User: What is the target, and where is the site?

Reply: It is a RelE/StbE family addiction module toxin from Nitrososphaerota, or possibly one domain of it. The site spans its N-terminal tail, the following strand and the neighboring helices.

User: The target sequence is: MAYNIFLTDFAKKQLAKLDKQIAKRITKKLHEISSDPFLYVSKLVGQELYKLRVGDYRVLMTIQQDKLIIIVVEIRHRRNVY

The starting binder, a nanobody, is: QVQLQESGGGLVQAGGSLRLSCTTSGRTSSINAMSWFRQAPGEEREFVGAILLWIDFAYYADSVKGRFTISRDNAKNTFYLQMNSLKTEDTAVYYCAAASNNFFSYYKSGYDYWGQGTQVTVSS

The two are predicted to dock like this:
């Protein structure tokens, strides 16, 4: 069963500002992981957050396994601190 | 308030093609995703495919991937489901649905607005 994937308003705005090809790569990758996200993500130490690597970008999310819900909370470039 | 109306259903022979349309009206500016679901008799509504409008990204259930294509015409507020290589197991009532949330949704609970459905019957 696939996970539903939600973006916070913040993450949606970040994705909308990215170059269209990069935004499509991230979107495609999110779709690809939806059936088994734990094969693709790594957990951030000391946090209930997971990180998906897509090229130079990191997609931060929460994963509620019992509800089959992923919430994308932030998209970061590996060199940016925001 | 968003209203959805499906059209284009009918009887078609296996191996054939059919194009469904979904016309939207009302406050469509708040809609982030459009989808197609289908329901065979005695079954739950199942996901067929969807498009994320803000990035123009379509995705599909495995059972229809490669055979069905979602497209849209923004000038006409219309979304399409092109169904090719139809099989008898594609027989169902097809529903157009819309969501105002920001996300992928693979289940009917993720969609806020629904059409009345259009029957597709695929004969052998």
């Amino acid at each position: 069963m696939a996970y539903n994937i939600f973006l916070t308003d913040f993450a949606k705005k970040q994705l909308a500002k990215l170059d269209k090809q990069i935004a499509k790569r991230i979107t495609k990758k999110l779709h690809e992981i939806s059936s088994d996200p734990f094969l693709y993500v790594s957990k951030l130490v000391g946090q209930e957050l997971y990180k998906l690597r897509v090229g130079d970008y990191r997609v931060l999310m929460t994963i509620q396994q019992d509800k089959l819900i992923i919430i994308v909370v932030e998209i970061r470039h590996r060199r940016n601190v925001y | 308030q968003v209203q959805l109306q499906e059209s284009g259903g009918g009887l078609v022979q296996a191996g054939g093609s059919l194009r469904l349309s979904c016309t939207t009206s009302g406050r469509t500016s708040s809609i982030n995703a459009m989808s197609w679901f289908r329901q065979a008799p005695g079954e739950e509504r199942e996901f067929v495919g969807a498009i994320l409008l803000w990035i123009d990204f379509a995705y599909y259930a495995d059972s229809v991937k490669g055979r069905f294509t979602i497209s849209r015409d923004n000038a006409k507020n219309t979304f399409y489901l092109q169904m090719n290589s139809l099989k008898t197991e594609d027989t169902a009532v097809y529903y157009c649905a819309a969501a105002s949330n920001n996300f992928f949704s693979y289940y009917k609970s993720g969609y806020d607005y629904w059409g009345q459905g259009t029957q597709v019957t695929v004969s052998s």

How should I read the trials?

Reply: Structures and outcomes alike are computed, with no measurements behind them. Each trial mutates the reference, meaning the best binder so far. Numbering is sequential along each chain.

User: Is binding gained or reduced with F57T, N102Y and F103L?

Reply: Reduced, in the prediction. In the reference, CDR2's F57 lies against target T27, K28 and H31, CDR3's F103 meets target I5 and L7, and binder N102 has no steady partner. The variant cannot be placed reliably, so the cause stays open.

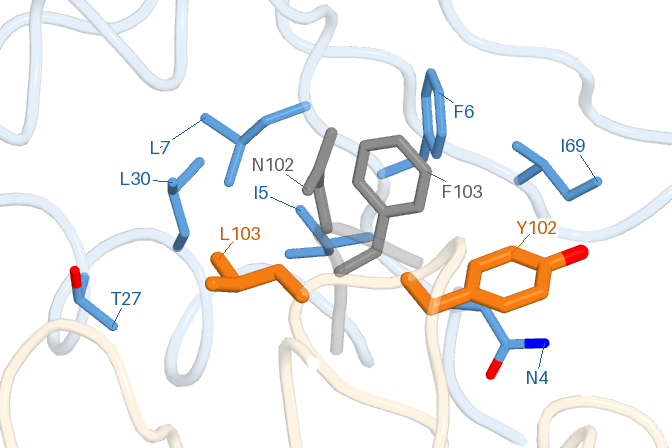
F103L and N102Y near target I5, F6 and L7, with old side chains gray, new ones orange and target residues blue. These views use one predicted model apiece and draw its polar contacts as dashes; the text follows the consensus of the predictions, so the two can differ.

User: Would swapping the reference for the W54I and Y107P variant improve it?

Reply: No, a large setback is predicted. Binder W54 normally rests on target L15, while Y107 meets target M1 and N4 and hydrogen-bonds to the A2 backbone. No dependable pose emerges, though proline plausibly lacks the reach for that tail.

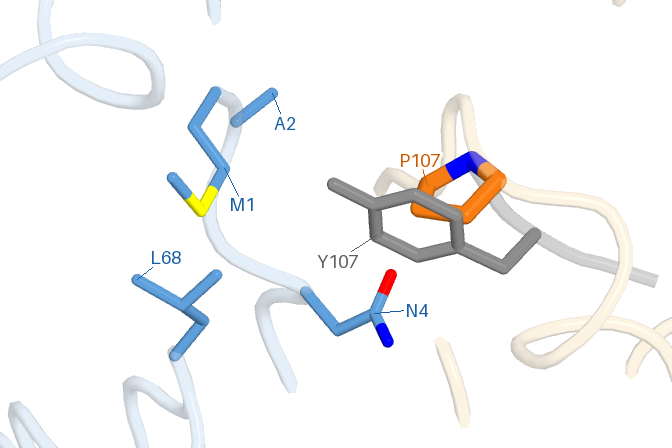
Y107P near target M1, A2 and N4.

User: Are F103W and Y106L likely to reinforce the interaction?

Reply: No, they are expected to undermine it badly. Tryptophan adds bulk beside target I5 and L7, and leucine cannot make binder Y106's hydrogen bonds to target H31 and S34. With the new arrangement uncertain, either could matter.

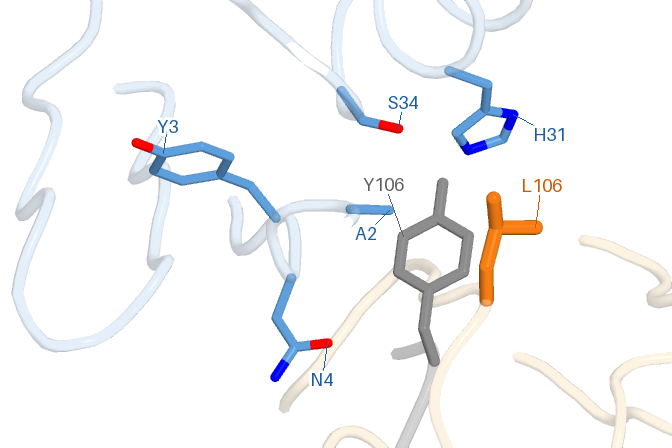
Y106L near target A2, H31 and S34.

User: Does L52I bring stronger binding?

Reply: Yes, predicted binding is stronger, and this becomes the reference. Binder L52 only grazes target T27, and isoleucine has no steady contact, so the benefit seems indirect. Binder I55 and F103 now reach target L15 and W54 reaches target A16, although I55 leaves target K24. The branched side chain may help its hydrophobic neighbors settle.

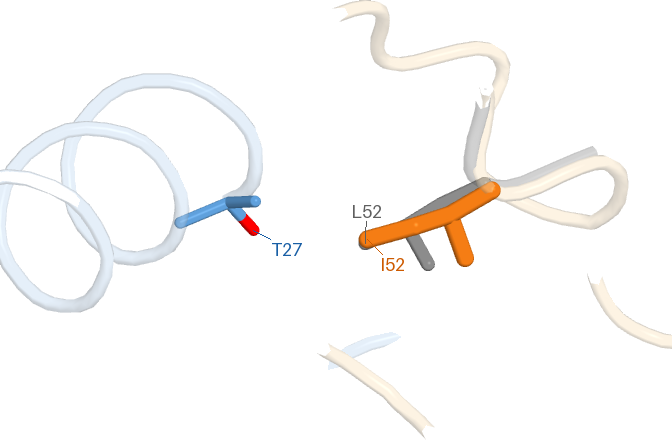
L52I near target T27.

User: What consequence do F57N and Y107P have?

Reply: Modelled binding becomes much weaker, with no trustworthy pose. The mutations remove the aromatic rings covering target T27 and K28 on the helix and M1, A2 and N4 at the N-terminus. Their separate costs are unknown.

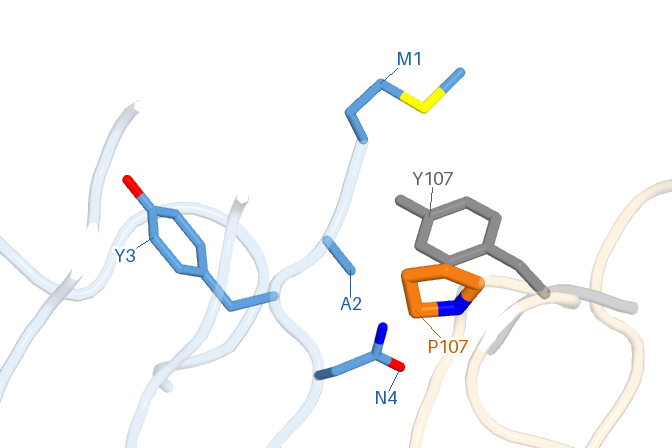
Y107P beside target M1, A2, Y3 and N4.

User: Is binding gained or reduced with I55S?

Reply: Greatly reduced, by prediction. Isoleucine sits against target L15 and A23, whereas serine merely brushes target K20, K24 and T27. Binder W54 also loses target A16, and F103 loses target L15, suggesting that a small polar residue loosens the hydrophobic cluster in this reference.

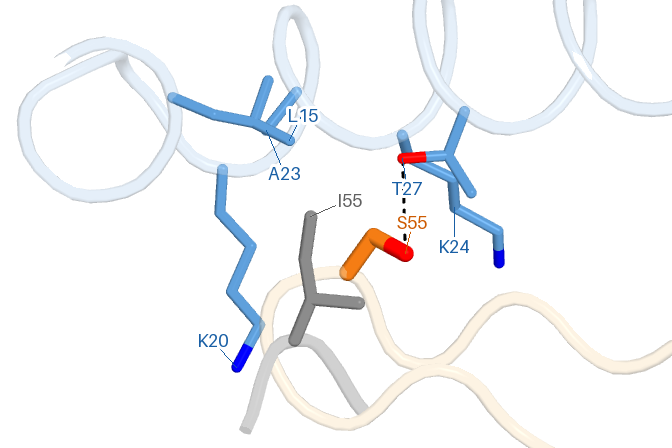
I55S among target L15, K20, A23, K24 and T27.

User: Would the Y106H and Y107V variant improve on the reference?

Reply: No, it is a large computed setback. Histidine keeps target A2 and the hydrogen bond to H31 but loses target Y3, N4 and S34. Valine scarcely reaches target N4 and gives up the bond to the A2 backbone. Together, the shorter side chains seem to hold the tail poorly.

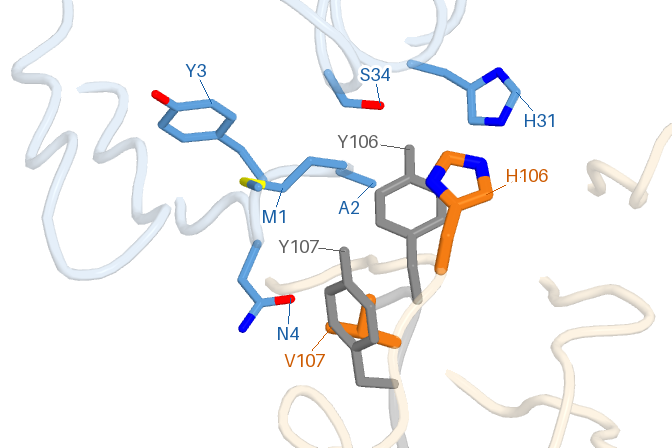
Y106H and Y107V near target A2, N4, H31 and S34.

User: Is F104Y likely to reinforce the interaction?

Reply: No, it is predicted to undermine it severely. Binder F104 pairs its backbone with target I5 and tucks its ring among target I5, T27, L30 and H31. The variant has no reliable placement, but since only a hydroxyl is added, this pocket probably resists extra length or polarity.

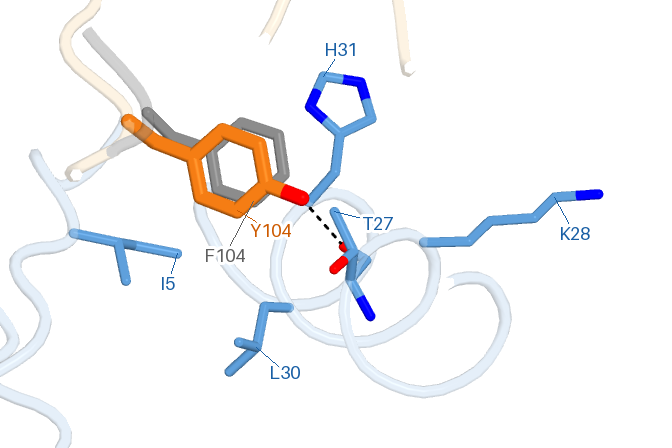
F104Y among target I5, T27, L30 and H31.

User: Do N32S, F103M and Y107D bring stronger binding?

Reply: No, computed binding weakens sharply. In CDR1, serine loses a faint contact with target K12. Methionine only skims target I5 and F6, where F103 had a backbone bond to I5 and broad hydrophobic packing. Aspartate hydrogen-bonds to target N4 but abandons M1 and A2. The CDR3 losses look the likelier cause.

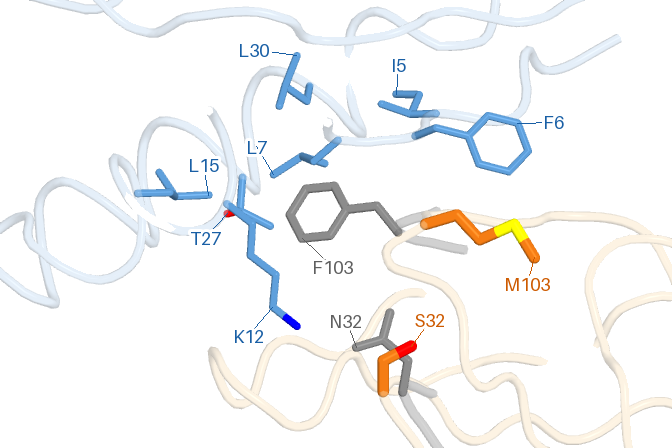
F103M and N32S with target I5, L7, K12 and L15.

User: What do F57M, Y59N and F104Y do to binding?

Reply: It is predicted to become far weaker. The original rings all lie along the target helix carrying T27 and H31, and their replacements cannot be positioned with confidence. F104Y already does badly alone, so this says little about the other mutations.

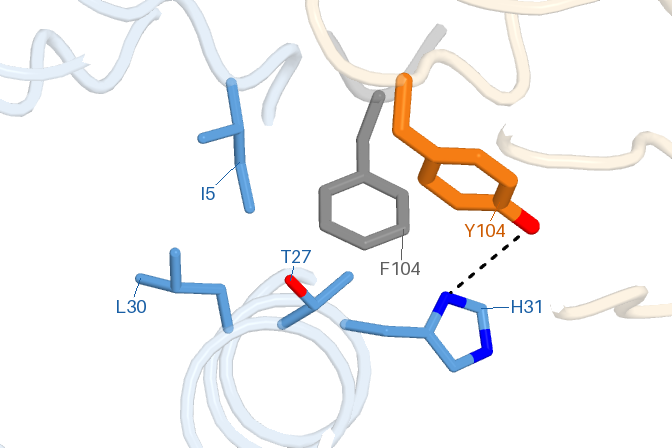
F104Y beside target I5, T27, L30 and H31.

User: Is binding gained or reduced with F57Y and Y107H?

Reply: Reduced, as modelled. Binder Y57 keeps target T27 and K28 and adds H31, but H107 loses target M1 and A2 and hardly meets N4. That points toward the histidine without isolating it.

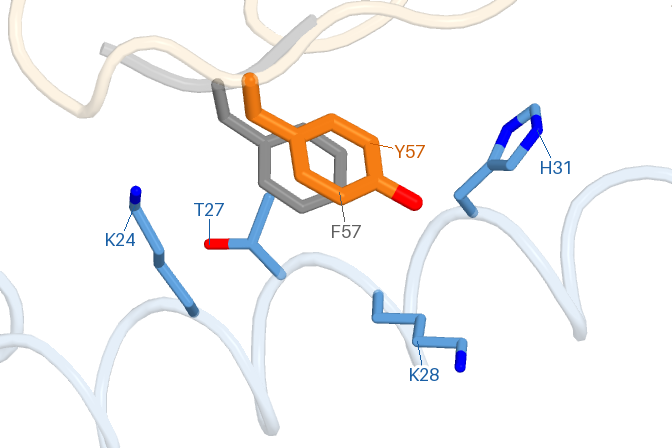
F57Y near target T27, K28 and H31.

User: Would switching to the I55T variant be an improvement?

Reply: No, a setback is expected. Threonine lies against target A23, K24 and T27 but loses L15, and binder Y106 loses its backbone bond to target N4. The penalty is milder than serine's, perhaps because threonine retains more nonpolar surface.

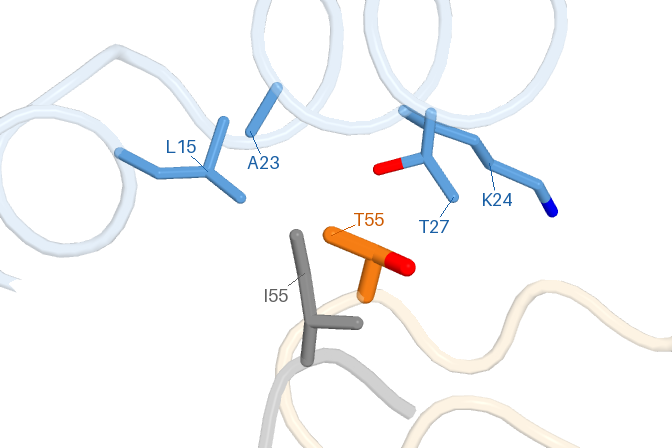
I55T among target L15, A23, K24 and T27.

User: Are D56E and F57S likely to reinforce the interaction?

Reply: No, the prediction has it heavily undermined, with no settled pose. Binder D56 only brushes target K24, whereas F57 covers target T27 and K28. Losing the ring seems more consequential than lengthening the acid.

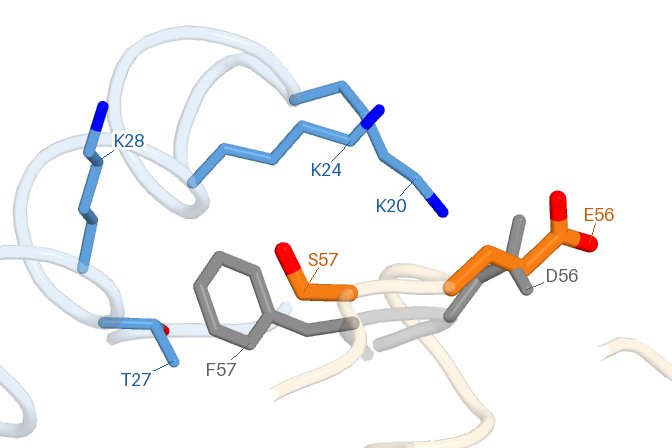
F57S and D56E near target K20, K24, T27 and K28.

User: Do I55S, N102Y and F104L bring stronger binding?

Reply: Yes, modelled binding is stronger, and all three carry forward. Binder S55 now sits against target A23 and K24 and hydrogen-bonds to T27. Y102 spreads over target N4, F6 and I69, where asparagine met only F6. L104 keeps target H31 and the backbone bond to I5 while releasing T27 and L30. Binder D56 also gains a salt bridge to target K20.

Since I55S alone does poorly, context matters. The smaller leucine may let CDR2 settle differently around target T27, but no single mutation can take the credit.

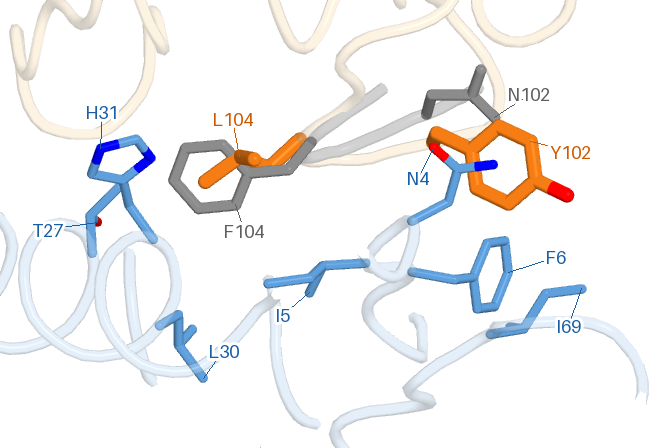
F104L and N102Y near target N4, I5, F6, H31 and I69.

User: What consequence do W54A and Y106R have?

Reply: Predicted binding becomes stronger, making this the reference. Alanine gives up tryptophan's contacts with target K12 and A16 and just grazes L15. Arginine keeps target A2 and a hydrogen bond to H31 but loses S34. These thinner contacts do not explain the gain.

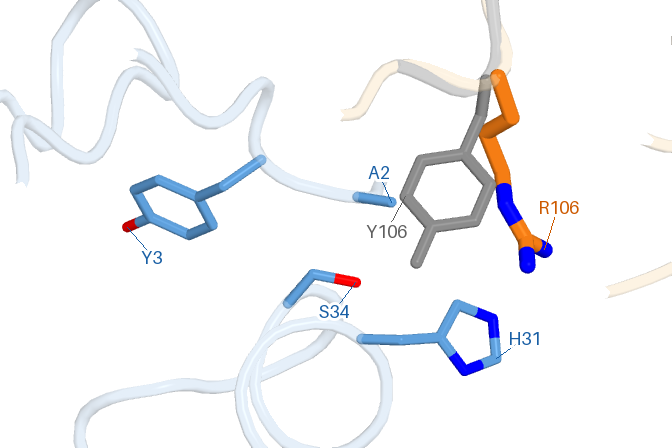
Y106R near target A2, H31 and S34.

User: Is binding gained or reduced with I52T, S55D and F103N?

Reply: Greatly reduced, the prediction says, and the pose is unresolved. In the reference, I52 and S55 meet target T27, while F103 nestles among target I5, L7, L15 and T27. More polar or charged replacements are probably costly to bury there.

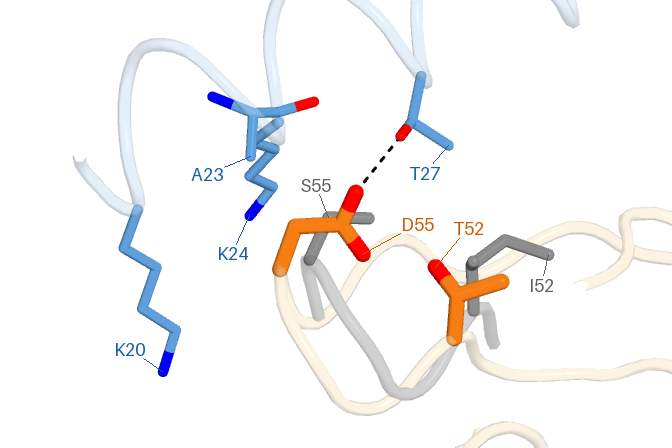
S55D and I52T near target A23, K24 and T27.

User: Would the N32D and F57Q variant improve on the reference?

Reply: No, a large setback is predicted. Aspartate turns a faint contact with target K12 into a salt bridge. Glutamine keeps target T27 and K28 but loses K24 and H31, and binder Y102 and F103 lose packing against target F6 and I5, respectively. The charge pair apparently cannot repay those losses.

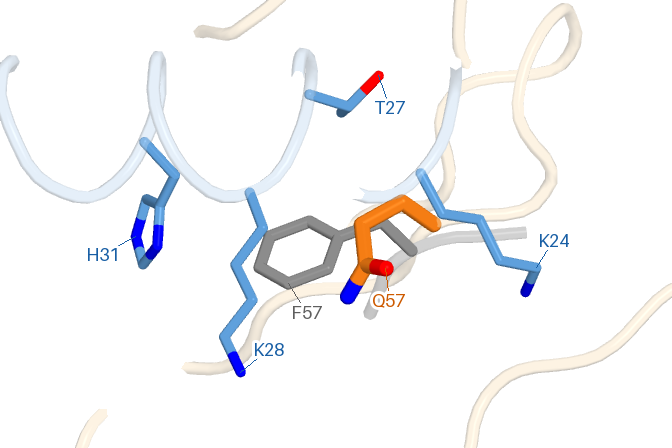
F57Q near target K24, T27, K28 and H31.

User: Which design is best overall?

Reply: The one carrying L52I, W54A, I55S, N102Y, F104L and Y106R, predicted to bind far better than the start. Its sequence is: QVQLQESGGGLVQAGGSLRLSCTTSGRTSSINAMSWFRQAPGEEREFVGAIILASDFAYYADSVKGRFTISRDNAKNTFYLQMNSLKTEDTAVYYCAAASNYFLSRYKSGYDYWGQGTQVTVSS

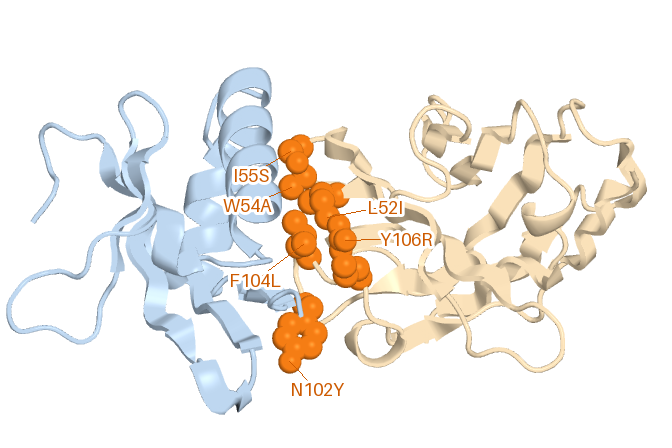
The final complex, with the target pale blue, the binder pale orange and side chains that differ from the start as orange spheres.

User: What does this target want from a binder?

Reply: The predictions favor a CDR3 whose backbone at 103 and 104 pairs with target I5, with hydrophobic F103 and L104 between strand and helix. Around them, Y102 covers target N4 and F6, R106 hydrogen-bonds to target H31, and Y107 reaches the target A2 backbone. In CDR2, they favor I52, aromatic F57 and Y59 along the helix, and acidic D56 opposite target K20. Small residues at binder 54 and 55 succeed here only alongside other mutations.

They disfavor tyrosine at binder 104 and a lone polar substitution at 55. Every variant replacing F57, F103 or Y107 also fares worse, though always with other mutations present, so those rings are best kept.